Student: What are we starting with?

Tutor: A three-helix minibinder against a peptidase M15C domain-containing protein. Every structure and outcome here is a computational prediction, assessed at the interface, rather than a measurement.

Student: Here is the target: MINSRKIDDLLPVVQDKARKFLELCHENDIDILITSTYRDAESQNALYAQGRTQPGKIVTNAKAGESWHNHRCAFDVVPIVNGKACWDTKNPVWQTIGSLGKEAGLEWAGDWKRFKEFPHFQYTGGKTLAQLRNGERVA

And the starting binder: QMTEEQFVQLINQLFEAFREGEASPEAIEAAIDILEEWIKEVADDPELKAYFESQLEQLEEEQ

The predicted pose of the binder on its target:
């Protein structure tokens, strides 16, 4: 089971954008902690496995779908404010880092219409997960 | 004893499952129940509590 926090585990084109994003944030006096990058399929299915193939309560009947994290195309962050992780998504820093991520060429999941994920940034190269399953590559 | 980062990652993975799979009313209701339990577990951490309350609000909008 793999759940990486290393930028080196992203695709090279995504590493470049992530490093640009960190640079932009630093220039705006915002420190970023990378909390997740590459996840394997086992890690992606952990919630569904709970209470089934793994210990714990059953917490969902929804099977995990494929994730852009599985393809090294996504990473999650948290901004550090006054030396502490800022998880309050109402804090304006989240809109700021969302904008900086887009300037770096990333898609920000805080912009999604449903099931927003403020920590999540990704680069798809205009592909869908279905296209990747059919052998297309982001880069 | 899960860390703050582990709690956040679990709820984000739940949202990924709902986006990629079917978000049935039963699955949404179960997720609300577990998130309310997690909010009680992190009650002394205002930042993490605020994050979970924000995610709970999104689930409630799906009902």
């Amino acid at each position: 089971m793999i759940n990486s926090r290393k930028i080196d585990d992203l695709l090279p084109v995504v590493q470049d954008k992530a490093r640009k994003f960190l640079e932009l944030c630093h220039e705006n006096d915002i420190d970023i902690l990378i909390t997740s990058t590459y996840r394997d399929a086992e890690s992606q299915n952990a919630l569904y496995a709970q209470g089934r193939t793994q210990p714990g309560k059953i917490v969902t009947n929804a099977k995990a779908g494929e994730s852009w994290h599985n393809h090294r195309c996504a990473f999650d962050v948290v901004p550090i404010v006054n030396g502490k992780a800022c998880w309050d998504t109402k804090n304006p820093v989240w809109q700021t880092i969302g904008s900086l991520g887009k300037e770096a060429g990333l898609e920000w999941a805080g912009d999604w219409k449903r099931f927003k994920e403020f920590p999540h940034f990704q680069y798809t190269g205009g592909k869908t997960l279905a296209q990747l399953r059919n052998g297309e590559r982001v880069a | 004893q899960m860390t703050e980062e582990q709690f956040v990652q679990l709820i984000n993975q739940l949202f990924e499952a709902f986006r990629e799979g079917e978000a049935s009313p039963e699955a949404i209701e179960a997720a609300i129940d577990i998130l309310e339990e997690w909010i009680k577990e992190v009650a002394d951490d205002p930042e993490l509590k605020a994050y979970f309350e924000s995610q709970l609000e999104q689930l409630e909008e799906e009902q």

How does it sit?

Tutor: Mainly on its first and third helices. Binder Phe15, Phe18 and Arg19 gather around target Phe115, while binder Val8, Leu48 and Tyr51 meet target Trp87. Binder Glu5, Glu16 and Glu62 form salt bridges with target Arg5, Arg39 and Arg114, respectively.

Student: The first step mutates the binder's glutamine 9 to arginine, alanine 50 to methionine, serine 54 to glutamate and leucine 59 to valine. What happens?

Tutor: Predicted binding is sharply reduced, with no reliable placement on the target. Gln9, in helix 1, had hydrogen-bonded to target Asn3, and Ala50, in helix 3, rested against target Asp88. Longer side chains may not fit, but no mutation is isolated.

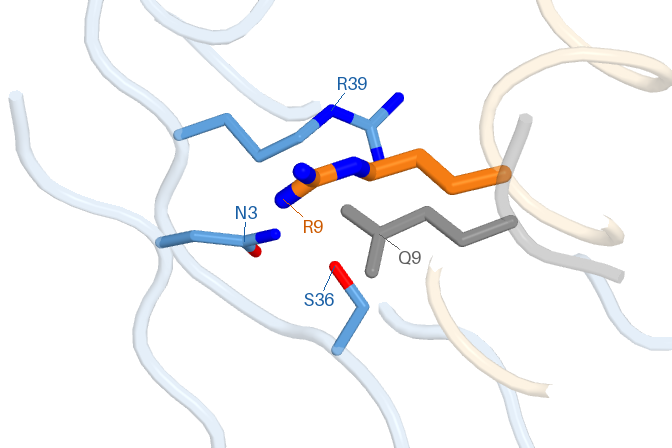
Glutamine 9 to arginine, overlaid on the earlier pose near target Asn3, Ser36 and Arg39, with the old side chain gray, the new orange and target residues blue. These views use one predicted model apiece and draw its polar contacts as dashes; the description keeps to bonds found in a majority of the models.

Student: Glutamate 5 to methionine, with glutamate 62 to lysine?

Tutor: Computed binding drops steeply, and the pose becomes uncertain. These acids, at opposite ends of the chain, paired with target Arg5 and Arg114. Methionine has no charge and lysine the opposite one, so lost salt bridges are a plausible cause.

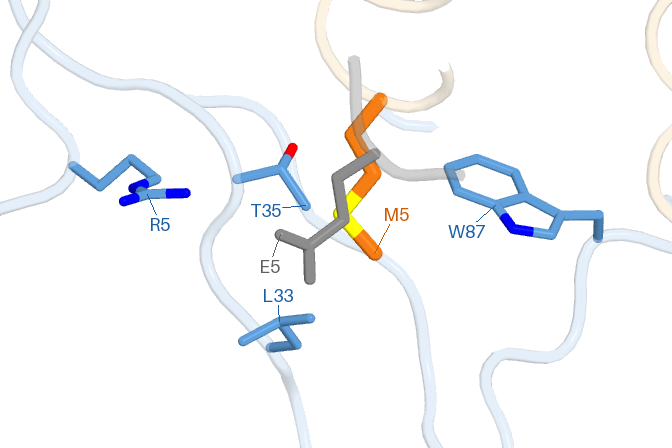
Glutamate 5 to methionine, with target Arg5, Leu33, Thr35 and Trp87.

Student: Alanine 27 to methionine, glutamate 47 to aspartate and leucine 59 to alanine?

Tutor: That comes out far behind in the prediction, without a dependable pose. Glu47, in helix 3, had hydrogen-bonded to the backbone of target Trp87 and Asp88; the others contributed little directly. Any of them could be responsible.

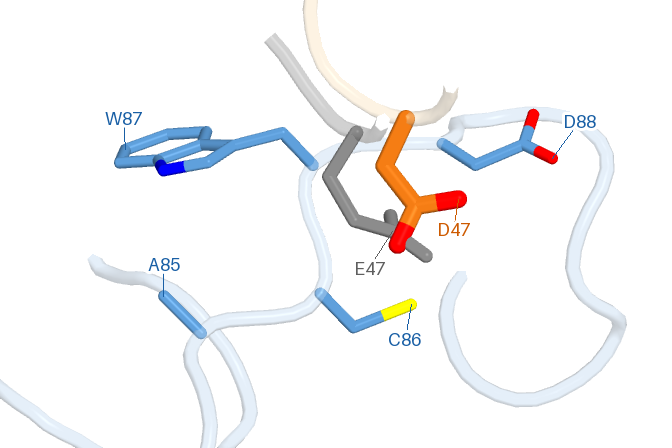
Glutamate 47 to aspartate, overlaid on the earlier pose beside target Cys86, Trp87 and Asp88.

Student: In helix 1, glutamine 9 to lysine and arginine 19 to alanine?

Tutor: Predicted binding is greatly reduced, and docking is uncertain. Arg19 had lain against target Trp112 and Phe115 and paired with target Glu117, which alanine is too small to do. Losing Gln9's hydrogen bond may also matter.

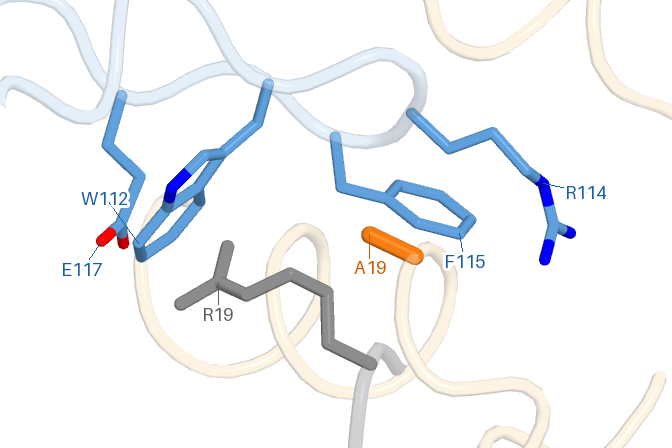
Arginine 19 to alanine, overlaid on the earlier pose near target Trp112, Phe115 and Glu117.

Student: Leucine 59 to tyrosine alone?

Tutor: Computed binding goes far down, leaving no trustworthy pose. This helix 3 leucine only grazed target Phe115, so its contacts explain little. Perhaps the ring disturbs the binder's own packing.

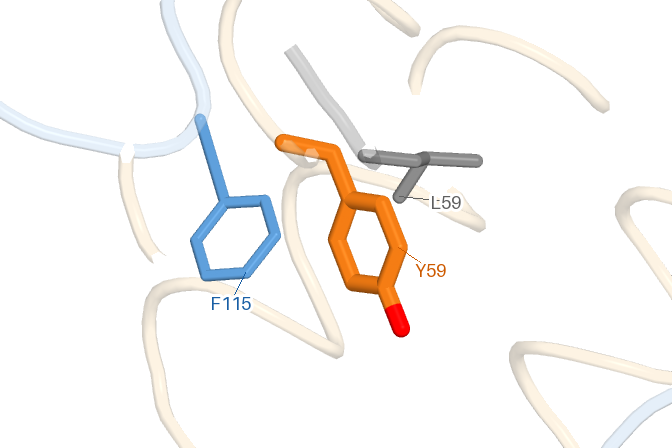
Leucine 59 to tyrosine, overlaid on the earlier pose near target Phe115.

Student: Asparagine 12 to lysine, phenylalanine 18 to methionine, alanine 30 to tyrosine and tyrosine 51 to tryptophan?

Tutor: The variant falls far behind in the prediction and finds no convincing placement. The original residues, spread over all three helices, touched target Glu117, Phe115, Val59 and Trp87, respectively. Added bulk might crowd the interface, though the cause is unresolved.

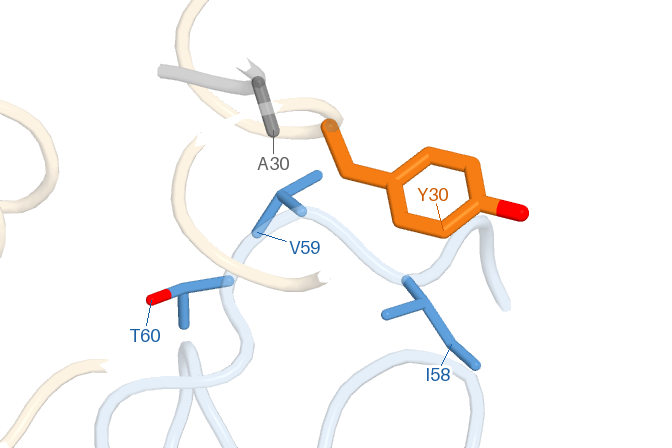
Alanine 30 to tyrosine, overlaid on the earlier pose near target Ile58, Val59 and Thr60.

Student: Leucine 10 to lysine and glutamate 16 to alanine, both in helix 1?

Tutor: Predicted binding is reduced. Lysine gives up leucine's hydrophobic contact with target Leu47. Alanine loses the salt bridge to target Arg39 and hydrogen bond to target Gln44, apparently without enough compensation from removing an acid near target Glu117.

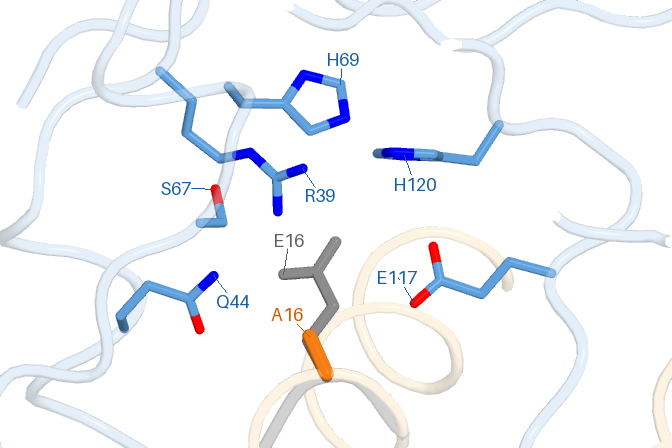
Glutamate 16 to alanine, with target Arg39, Gln44 and Glu117.

Student: Glutamate 62 to tyrosine?

Tutor: Computed binding goes down. At the end of helix 3, tyrosine leans on target Arg114 and Phe115 but cannot form the salt bridge. That suggests charge matters more here than extra surface.

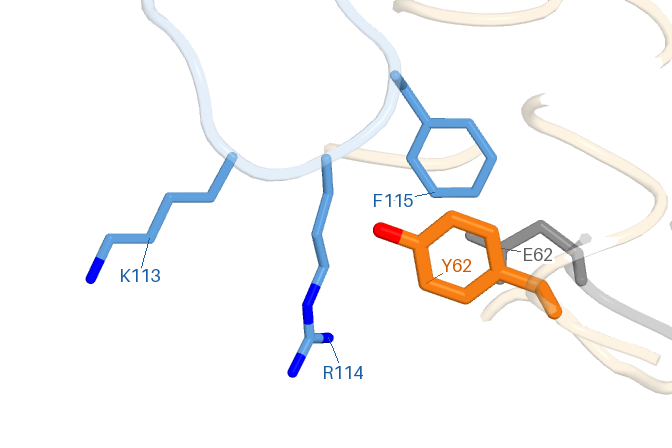
Glutamate 62 to tyrosine, with target Lys113, Arg114 and Phe115.

Student: Phenylalanine 18 to leucine?

Tutor: Predicted binding is improved, making this the best design so far. Leucine keeps the contact with target Phe115, and binder Glu4 now meets target Trp87. The smaller hydrophobic side chain may let helix 1 settle better.

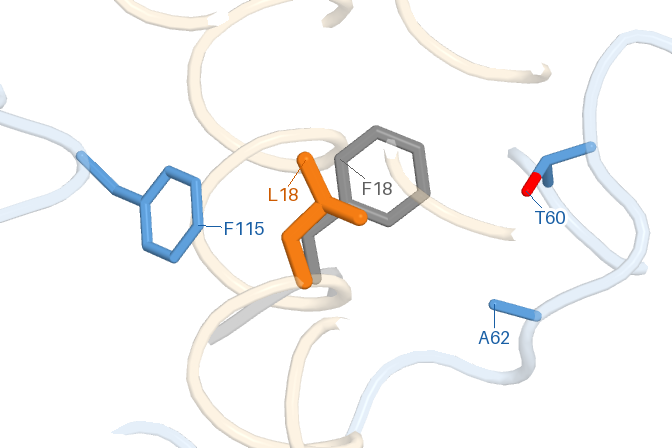
Phenylalanine 18 to leucine, with target Thr60, Ala62 and Phe115.

Student: On that background, leucine 10 to tyrosine, asparagine 12 to isoleucine, phenylalanine 15 to methionine and arginine 19 to histidine?

Tutor: They come out ahead in the prediction and all carry forward. Tyr10 covers target Leu47 and Val59, where leucine only brushed Leu47. Ile12 nestles against target Asp76, Pro119 and His120, and Met15 reaches target Glu117 as well as Phe115. His19 keeps arginine's aromatic neighbors but loses its salt bridge. Fuller packing along helix 1 may explain the shared gain.

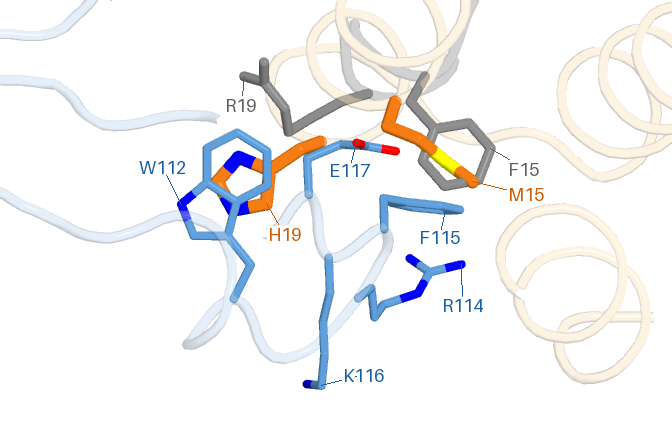
Arginine 19 to histidine and phenylalanine 15 to methionine, with target Trp112, Phe115 and Glu117.

Student: Leucine 35 to isoleucine?

Tutor: Predicted binding is essentially unchanged, so leucine stays. Neither side chain at this helix 2 position makes lasting contact with the target.

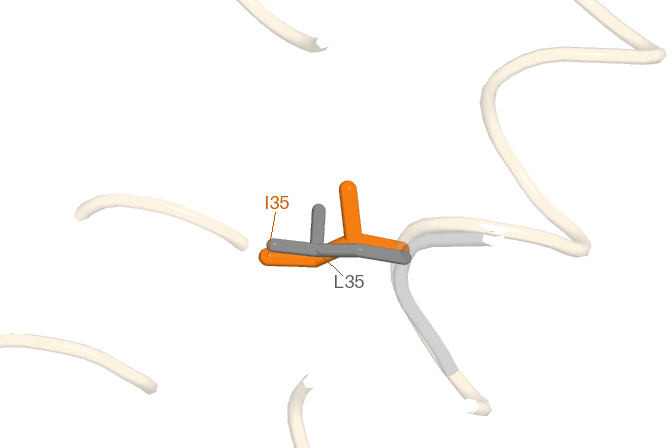
Leucine 35 to isoleucine, with no target residue close enough to draw.

Student: Methionine 2 to leucine, tyrosine 10 to leucine and histidine 19 to arginine?

Tutor: Computed binding falls sharply against the best design so far. Leu10 loses tyrosine's contacts with target Leu47 and Val59, and Leu2, near the chain's start, loses a faint touch on target Lys57. Arg19 still meets target Trp112 and Phe115 but doesn't recover its salt bridge. Losing Tyr10 is a plausible, unproven cause.

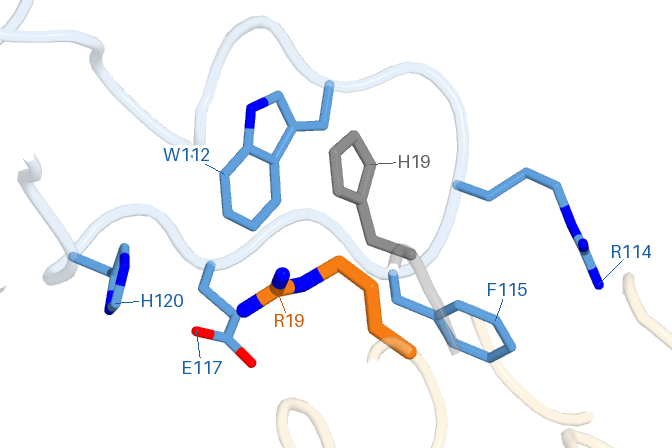
Histidine 19 to arginine, with target Trp112, Phe115 and Glu117.

Student: Isoleucine 11 to threonine, alanine 30 to glutamine and isoleucine 34 to threonine?

Tutor: Predicted binding is improved, and all three are kept. In helix 2, the longer Gln30 reaches target Ile58, while Thr34 loosens its contact with that residue. Position 11 skims target Glu117 either way. This trade doesn't clearly explain the gain.

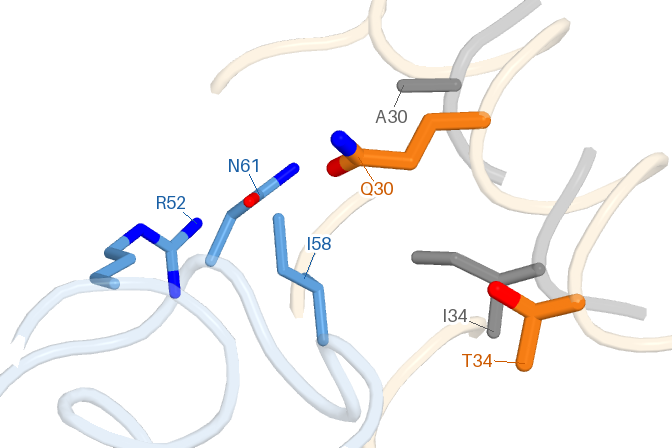
Alanine 30 to glutamine and isoleucine 34 to threonine, with target Arg52, Ile58 and Asn61.

Student: Alanine 17 to tyrosine and glutamate 47 to serine?

Tutor: Computed binding goes up, giving a new best design so far. Tyr17, in helix 1, presents a larger surface to the same target residues, Asn61 and Ala62. Ser47 keeps the backbone hydrogen bonds to target Trp87 and Asp88 while removing a negative charge near that aspartate. Either could help, and binder Gln13 also gains a hydrogen bond to target Thr60.

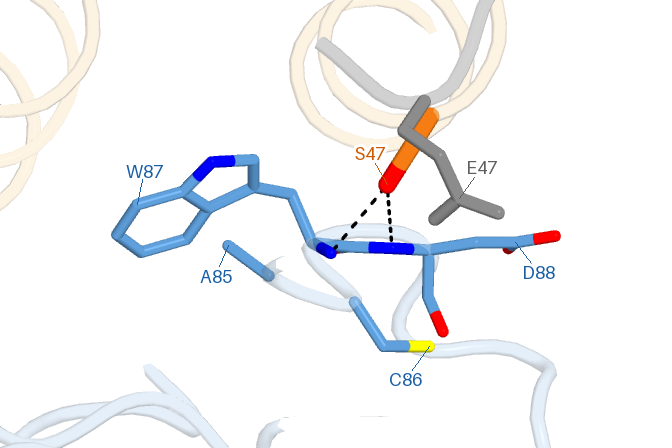
Glutamate 47 to serine, with target Cys86, Trp87 and Asp88.

Student: Serine 54 to alanine?

Tutor: Predicted binding is about the same, and serine remains. In helix 3, serine brushes target Thr89 and Lys90, and alanine just Thr89, so the hydroxyl seems to add little.

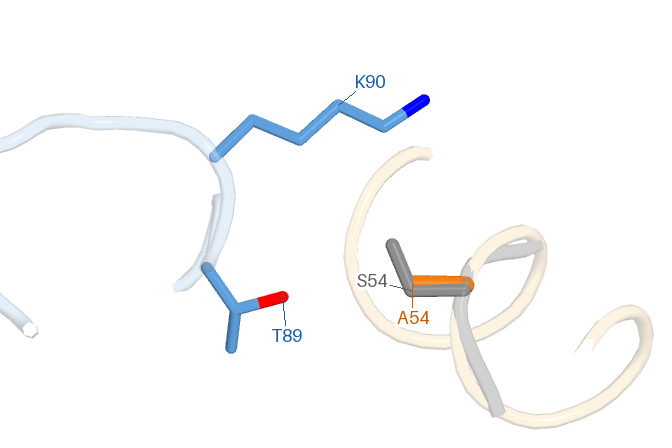
Serine 54 to alanine, with target Thr89 and Lys90.

Student: Glutamine 13 to tyrosine, leucine 18 to tryptophan, histidine 19 to isoleucine and serine 47 to arginine?

Tutor: That lands far behind in the prediction, with no credible pose. Gln13 had hydrogen-bonded to target Gln44 and Thr60, Ser47 had held the target backbone, and Leu18 and His19 had lain against target Phe115. Bulkier replacements may disrupt these fits, but their effects can't be separated.

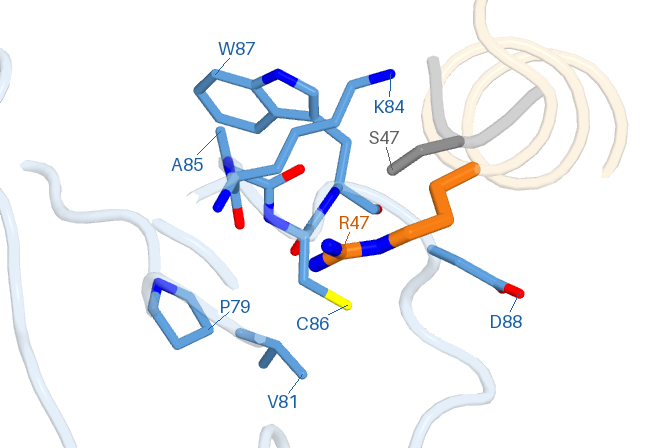
Serine 47 to arginine, overlaid on the earlier pose near target Cys86, Trp87 and Asp88.

Student: Which design is best overall?

Tutor: The one from the step that added Tyr17 and Ser47. It has a confidently modelled interface and comes out far ahead of the start in the prediction: QMTEEQFVQYTIQLMEYLHEGEASPEAIEQAIDTLEEWIKEVADDPSLKAYFESQLEQLEEEQ

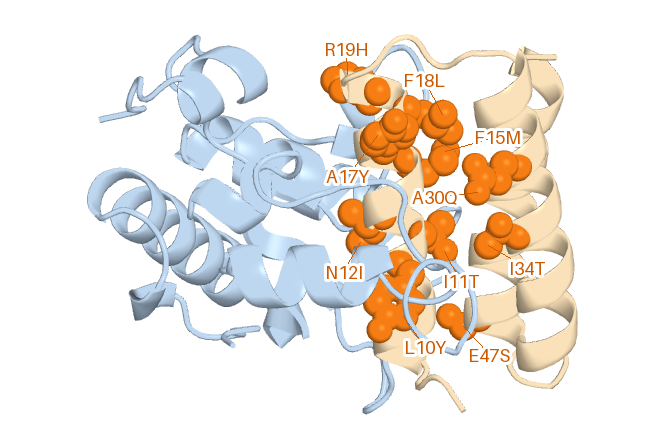
The final complex, with the target pale blue, the binder pale orange and side chains that differ from the start as orange spheres.

Student: So what does this target want?

Tutor: The predictions favor a close fit around target Phe115, supplied by binder Met15, Leu18, His19 and Leu59, with Val8, Leu48 and Tyr51 against target Trp87. They favor aromatics at binder positions 10 and 17, hydrophobic Ile12, and hydrogen bonding from Gln13, Glu16 and Ser47, although most of these were judged only in combinations. They also support keeping acids at binder positions 5 and 62, opposite the target's arginines.

The clearest lessons come from single mutations: predicted binding prefers leucine to phenylalanine at 18, and argues against tyrosine at 59 or in place of the acid at 62.